An arginine, with its long aliphatic stem and charged tip, projected from a largely helical site on the divalent-cation tolerance protein CutA of an unclassified Candidatus Micrarchaeota organism. This protein was the target of an 83-residue minibinder. All structures were predicted, and all rankings were computed from the modelled interfaces rather than measured.

Target sequence: MILLYVPCSSEKEALKIASAALNARLAACANYWNGKSAFNWKNKQVNTKECFLLLKTTPRKRLALERLIKQMHSYELPAIIGIKPYAVNKEFAFWANKQLK

Starting binder sequence: GLSDEEIDEVLEIVTQAEERGDPDIDGIIAEAAKLIAKLQGRSEEEVKEELRAQMKSMIENPSVYSDLSDYKRLKIVIIIVTQ

Folding the sequences together gives this model.
């Protein structure tokens, strides 16, 4: 199992990307939540609102999922961050793999 | 399914068409279908019909795909079809 962490500009964007990924069977499930991001820009700290998308996928489908996200994402350079879980319970991993056959 | 390099080769057809502003989406579908069919050992007409059907399905789901250009929609369809 691989997780893709994808900050989005809005909940609407996160939902569109999640729906496309699920429909294409490139992700087994999606979690998204609203929050705030902070970063430095022109020597000032900026705070903004984002919706954070977490997609559960497989090593085999990761690159196709990344390509789909790049086409749909509103940012010119989106963060698409792969996370490899230390462990996943066997029953959930089996279910997730079945969704992505 | 196609290799990552093969998928990128097919996607480049759409990227080049987008860069030149080619409005003939059906022609771009036909060009992409020709390459996919060659790489998969399939009928060009069969692949073209599959790409068109997927494009139609995407247009009929505007809540997800409404903000995308036809070039971006076609790229997504290619990604799905070539898995």
């Amino acid at each position: 199992m691989i997780l893709l962490y994808v900050p989005c500009s809005s909940e609407k964007e996160a939902l569109k990307i999640a729906s496309a990924a699920l429909n294409a069977r490139l992700a087994a499930c999606a979690n998204y939540w609203n929050g705030k991001s902070a970063f430095n820009w022109k020597n000032k700290q900026v705070n903004t609102k984002e919706c954070f998308l977490l997609l559960k996928t497989t090593p085999r489908k990761r690159l196709a999922l990344e390509r789909l996200i790049k086409q749909m994402h509103s940012y010119e350079l989106p963060a698409i961050i792969g996370i490899k879980p230390y462990a996943v319970n066997k029953e959930f991993a089996f279910w997730a793999n079945k969704q992505l056959k | 399914g196609l290799s990552d390099e093969e998928i990128d080769e097919v996607l480049e057809i759409v990227t080049q068409a987008e860069e030149r502003g080619d409005p003939d989406i059906d022609g771009i579908i036909a060009e992409a279908a020709k390459l996919i069919a060659k790489l998969q050992g399939r009928s060009e007409e069969e692949v073209k019909e599959e790409l068109r059907a997927q494009m139609k399905s995407m247009i009929e789901n505007p809540s997800v795909y409404s903000d995308l250009s036809d070039y971006k929609r076609l790229k997504i369809v290619i990604i799905i079809v070539t898995q």

In the starting model, Asp4, Ile7 and Asp8 of binder helix 1 surrounded that arginine, target Arg67. Binder helix 4 ran past target Ala24, Ala64, Leu68, Gln71 and Met72, and the loop preceding it lay against target Lys16, Ser19 and Ala20. Each variant carried substitutions in the binder and was compared with the reference, the best design up to that point.

K72M ranked far lower than the starting design. Binder Lys72, in helix 4, had donated a hydrogen bond to the backbone of target Gln71, whereas the variant could not be placed reliably on the target. Methionine is similar in length but lacks the charged amine, suggesting that this position needed polarity more than reach.

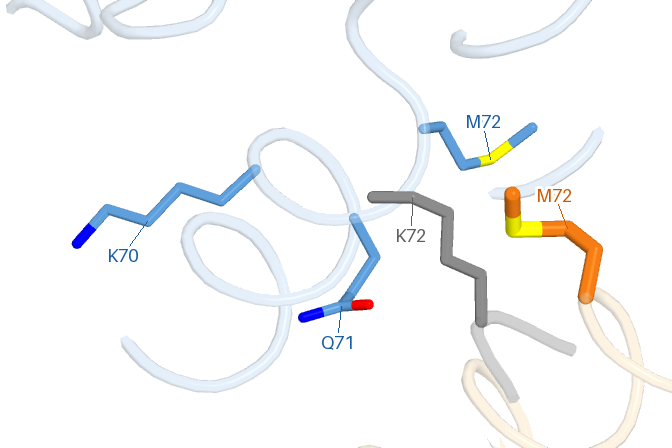
K72M is shown near target Lys70, Gln71 and Met72, with the old side chain in gray, the new one in orange and target residues in blue. Here and below, any dashes link polar atoms that lie close in one sampled model; the description keeps to bonds found in a majority of the models.

S63D left the ranking essentially unchanged. In the binder loop, serine and aspartate alike only grazed target Lys16. No salt bridge formed, which may explain why the added negative charge brought no benefit.

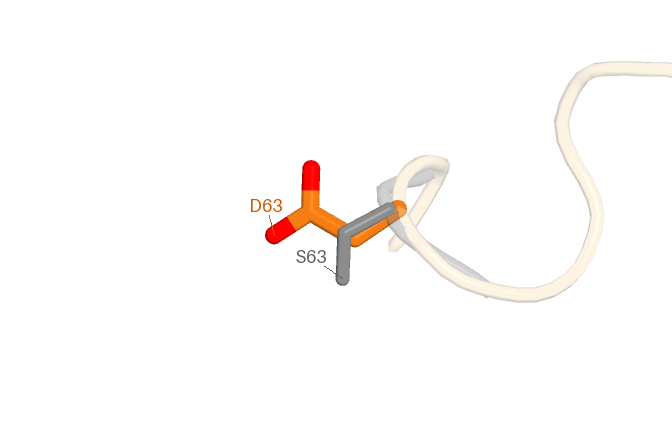
S63D is shown, with no target residue near enough to draw.

With D4W, the design ranked far lower. Binder Asp4 had rested against target Leu63 and held Arg67 through a salt bridge and a backbone hydrogen bond. Tryptophan touched both residues but made neither bond, and a new hydrogen bond from binder Gln83 to target Lys61 did not compensate. A large, neutral ring was apparently a poor replacement for a small acid beside the arginine.

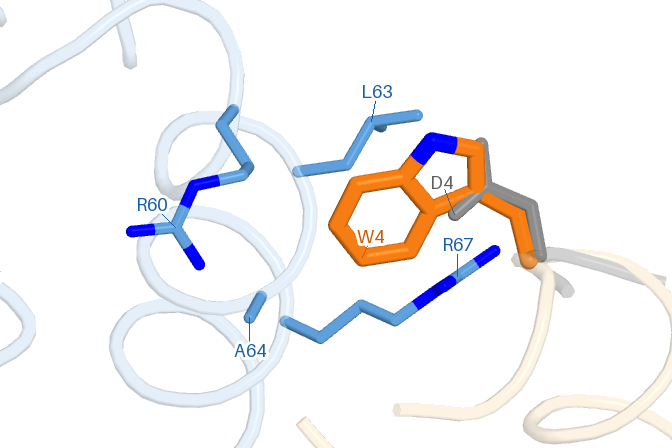
D4W is shown with target Arg60, Leu63, Ala64 and Arg67.

K75Q/I80V/Q83A also ranked far lower. Binder Lys75, Ile80 and Gln83 had lain against target Gln71, Ala24 and Leu26, respectively, and the variant yielded no dependable model of the complex. Shortening side chains along helix 4 and its tail may have removed too much contact surface, but no single substitution could be blamed.

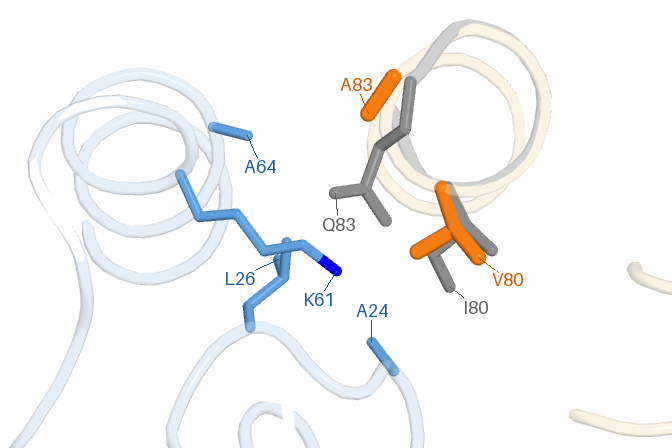
I80V and Q83A are overlaid on the earlier design's pose, with target Ala24, Leu26, Lys61 and Ala64.

D4H/L11F/I79T/I80M fell far below the reference. Binder His4 retained hydrogen bonding to target Arg67 but not the salt bridge, while Phe11 leaned on the arginine that Leu11 had only brushed. Thr79 kept the contact of Ile79 with target Ala64 but lost that with Arg67, and Met80 still met Ala24. Binder Gln83 gained hydrogen bonds to target Lys61 and the Ala24 backbone. The lost charge and reduced hydrophobic cover around Arg67 were plausible causes, though they could not be separated.

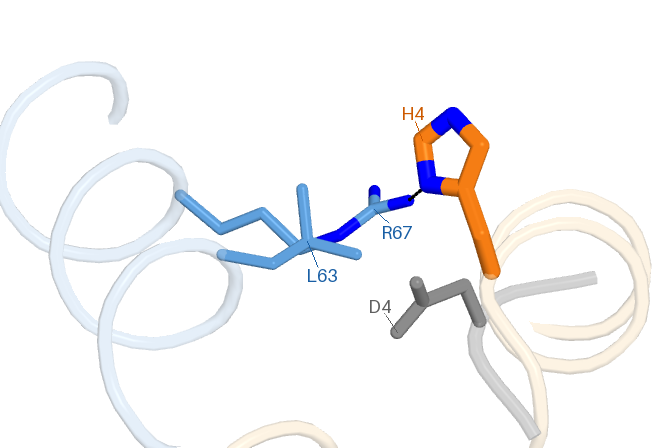
D4H is shown with target Leu63 and Arg67.

R73L ranked higher and became the reference. Neither arginine nor leucine at this helix 4 position made a lasting contact with the target, so the contacts did not explain the gain. An indirect effect on the binder's own packing or charge was possible.

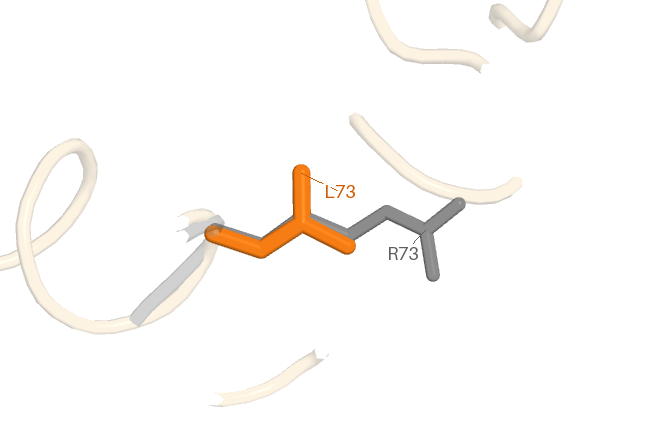
R73L is shown, with no target residue within drawing range.

E19K/A30S/I80T ranked about level with the new reference. Binder positions 19 and 30, in helices 1 and 2, stayed clear of the target. Thr80 sat against target Ala24 as isoleucine had, indicating that a smaller, partly polar, branched side chain could serve there. Hydrogen bonds appeared from binder Tyr65 to target Asn23 and from binder Gln83 to the target Ala24 backbone, without a net gain.

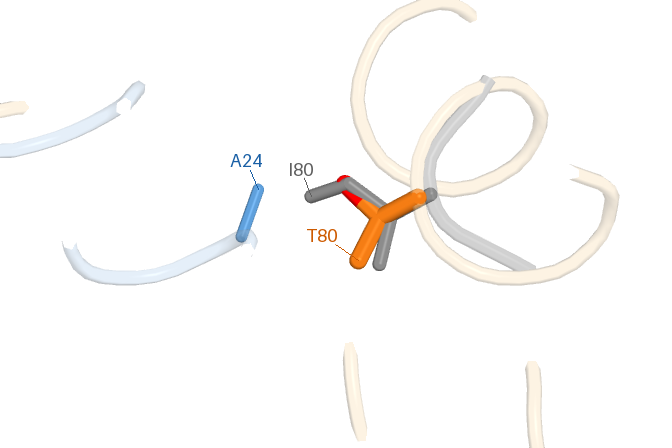
I80T is shown beside target Ala24.

For I7Q/A53R/V64A/Y65F, the ranking was far lower. Binder Val64 had covered target Lys16, Ser19 and Ala20, whereas alanine only skimmed Lys16 and Met72. Phe65 preserved the tyrosine's contacts with target Ala20 and Met72, Gln7 added a hydrogen bond to target Arg67, and position 53 remained outside the interface. Binder Gln83 gained hydrogen bonds, but binder Asp67, Lys72 and Ile76 lost their links to target Lys16, Gln71 and Met72, respectively. Removing the valine's methyl groups may have unseated the loop, although that change was not isolated.

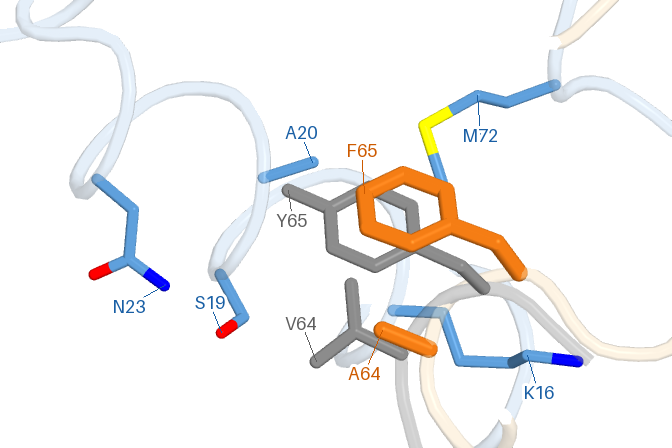
V64A and Y65F are shown with target Lys16, Ser19, Ala20, Asn23 and Met72.

G1S/S66G/I80T ranked higher and was carried forward. The binder's first residue had no persistent target contact before or after, and Gly66 gave up the serine's faint contact with target Lys16. Thr80 again met target Ala24, and binder Tyr65 again hydrogen-bonded to target Asn23. Both features had occurred in a variant that did not improve, so the other substitutions may have contributed, perhaps through glycine letting the loop settle differently.

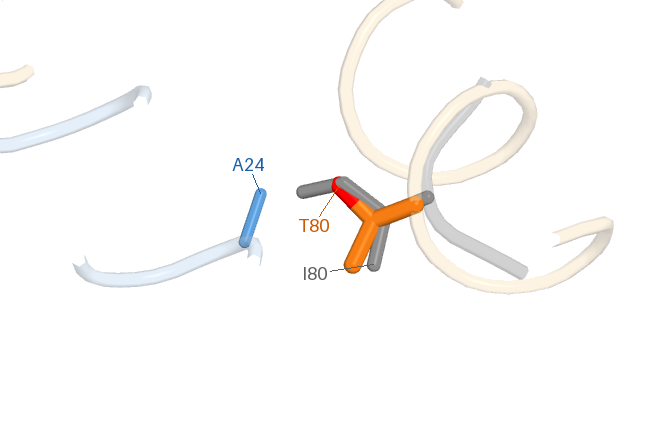
I80T is shown next to target Ala24.

E45A made no appreciable difference to the ranking. This position in binder helix 3 did not engage the target with either side chain, consistent with its charge being dispensable.

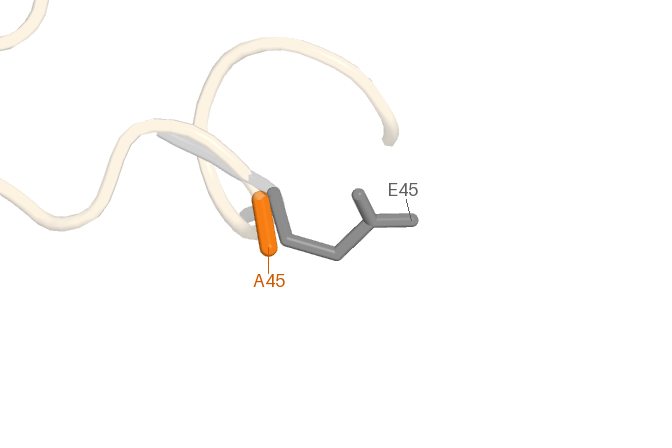
E45A is shown, with no target residue close enough to include.

D4I/S63K/L68A/K72I ranked far lower. Binder Ile4 touched target Leu63 and Arg67 without the aspartate's polar bonds, and Ala68 no longer reached target Met72 as leucine had. Binder Lys63 put a like charge near target Lys16, while Ile72 made closer contact with target Gln71 than the lysine did in this reference. Binder Ile7, Tyr65 and Ile76 lost interactions with target Arg67, Asn23 and Gln71, respectively, although binder Ile79 and Gln83 gained others. The result echoed the earlier hydrophobic substitutions at positions 4 and 72, but the shortened leucine could also have contributed.

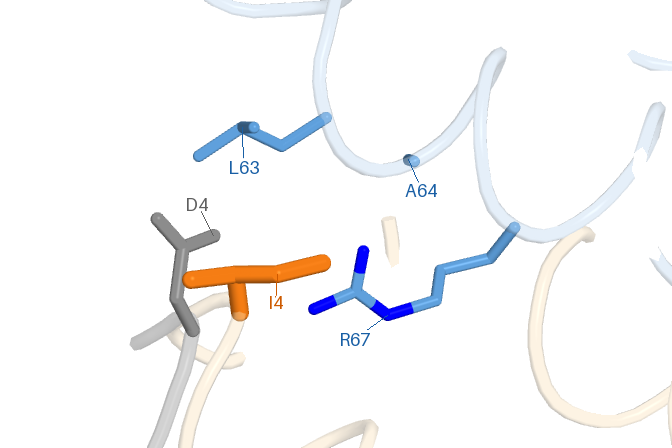
D4I is shown with target Leu63, Ala64 and Arg67.

A30S on its own ranked much the same as the reference. As before, this helix 2 residue stayed away from the target, and the added hydroxyl appeared to be tolerated.

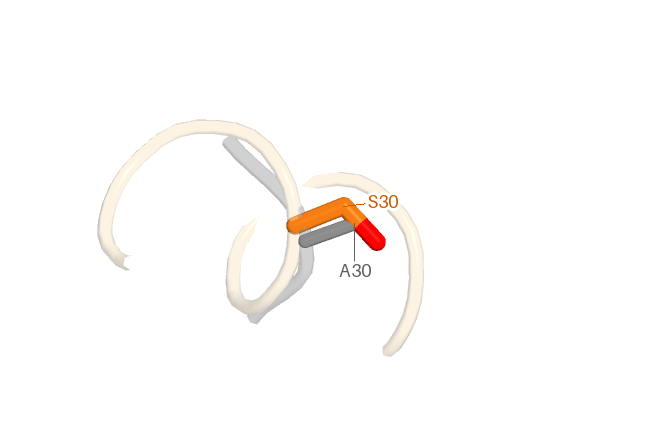
A30S is shown, with no target residue near enough to appear.

I7L/E46D/D67G/K75S ranked higher and replaced the reference. Binder Leu7 lay against target Ala64, where isoleucine had met Arg67, and binder Leu11 now rested on the arginine. Gly67 gave up the aspartate's salt bridge to target Lys16, but binder Gly66 formed a backbone hydrogen bond to that lysine. Ser75 maintained contact with target Gln71, binder Ile79 additionally reached target Leu68, and position 46 remained out of contact. The gain came even though binder Asp4 lost its bonds to target Arg67 and binder Gln83 left target Leu26. Better hydrophobic fit and a more adaptable loop may have outweighed those losses, with no one substitution earning the credit.

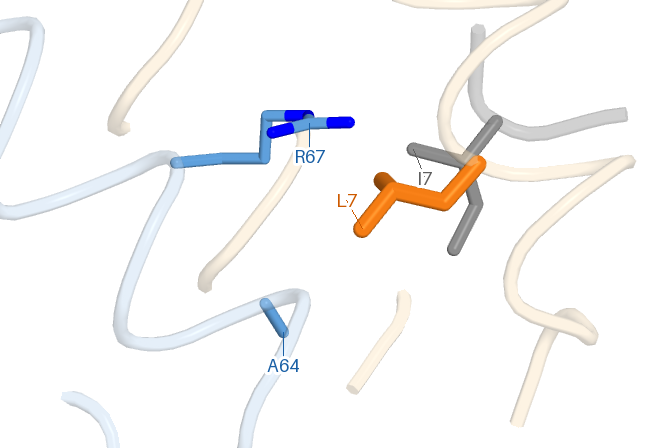
I7L is shown with target Ala64 and Arg67.

L7I/L11F/Q83T dropped far down the ranking. Binder residue 7 shifted from target Ala64 back to Arg67, while Phe11 lost the leucine's contact with the arginine. Thr83 touched target Leu26 as well as Ala64, and binder Lys72 regained its hydrogen bond to the target Gln71 backbone. However, binder Ile76 and Thr80 parted from target Leu68 and Ala24, suggesting that the substitutions together had disturbed the seating of helix 4.

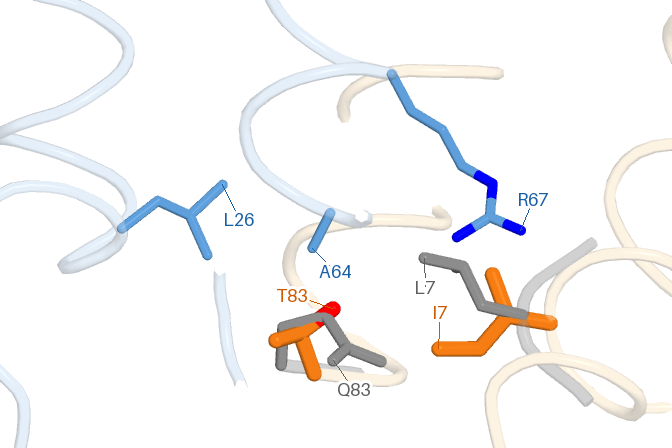
Q83T and L7I are shown with target Leu26, Ala64 and Arg67.

L11Y alone ranked far lower. The tyrosine kept the leucine's contact with target Arg67 and added a hydrogen bond to target Gln71. Binder Gln83 left target Ala64 for contacts with Ala24, Leu26 and Lys61. These additions did not explain the decline, but both phenylalanine-bearing variants had also fared poorly, so an aromatic ring at position 11 may have been too bulky.

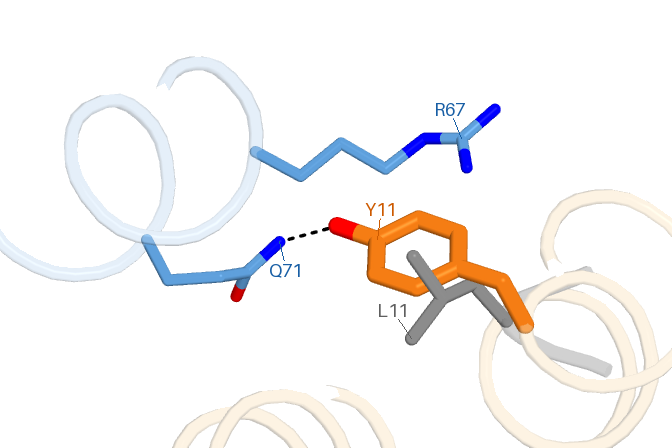
L11Y is shown with target Arg67 and Gln71.

D4S/L7F/I76E ranked far below the reference. Binder Asp4 and Leu7 had contacted target Leu63 and Ala64, and Ile76 had nestled among target Leu68, Gln71 and Met72. The variant's position on the target was too uncertain to assign new contacts. Burying a carboxylate in that largely hydrophobic patch was a likely cost, though the helix 1 changes may have added to it.

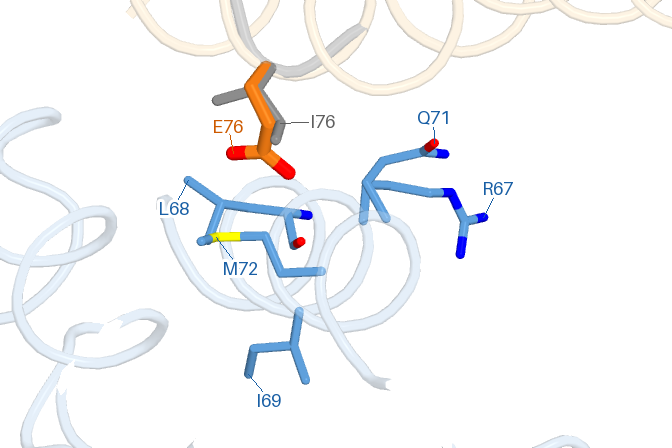
I76E is overlaid on the earlier design's pose, with target Arg67, Leu68, Ile69, Gln71 and Met72.

N61E/V64A/S75K ranked far lower as well. Binder Glu61 lost the asparagine's marginal contact with target Asn23, as Ala64 lost the valine's hold on target Ser19 and Ala20. The hydrogen bond from binder Tyr65 to target Asn23 disappeared, while Lys75 still met target Gln71. Since lysine had been present in earlier references, the loop changes were the likelier cause, in keeping with the previous V64A variant.

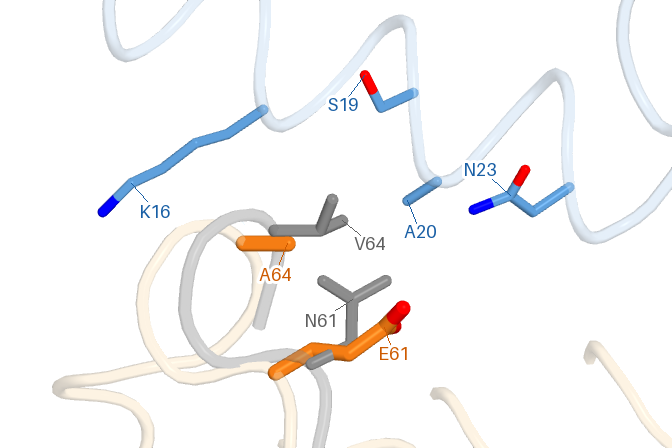
V64A and N61E are shown with target Lys16, Ser19, Ala20 and Asn23.

The best design overall combined R73L, G1S/S66G/I80T and I7L/E46D/D67G/K75S. It ranked far higher than the starting design and had a confidently predicted interface, in which binder Ser1 also hydrogen-bonded to target Arg60.

Final binder sequence: SLSDEELDEVLEIVTQAEERGDPDIDGIIAEAAKLIAKLQGRSEEDVKEELRAQMKSMIENPSVYGGLSDYKLLSIVIITVTQ

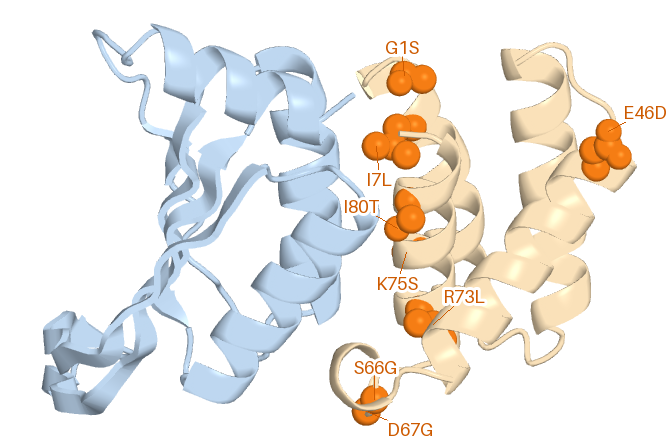
The whole final complex is shown with the target in pale blue, the binder in pale orange and side chains that differ from the start as orange spheres.

Taken together, the predictions favored a binder that met target Arg67 with both charge and aliphatic surface: Asp8 for the salt bridge, and Leu11 and Ile79 alongside. They favored hydrophobic side chains over the target's nonpolar patch, with binder Leu7 at Ala64, Ile76 and Ile79 at Leu68, and binder Leu68 at Met72. Smaller residues sufficed at the margins, namely binder Ser75 at target Gln71 and Thr80 at target Ala24. In the binder loop, the preferred arrangement had Val64 and Tyr65 covering target Ala20, the tyrosine bonded to target Asn23, and glycines at 66 and 67 beside target Lys16. Binder Asp4 and Lys72 were best retained even after their original polar bonds had gone, and leucine was favored over arginine at binder position 73.

The clearest things to avoid in the binder were tryptophan at 4, tyrosine at 11 and methionine at 72. Alanine at 64 or 68 and an acid at 76 were also suspect, although they were seen only in combinations. Extra hydrogen bonds did not by themselves signal stronger predicted binding when the surrounding fit or charge was compromised.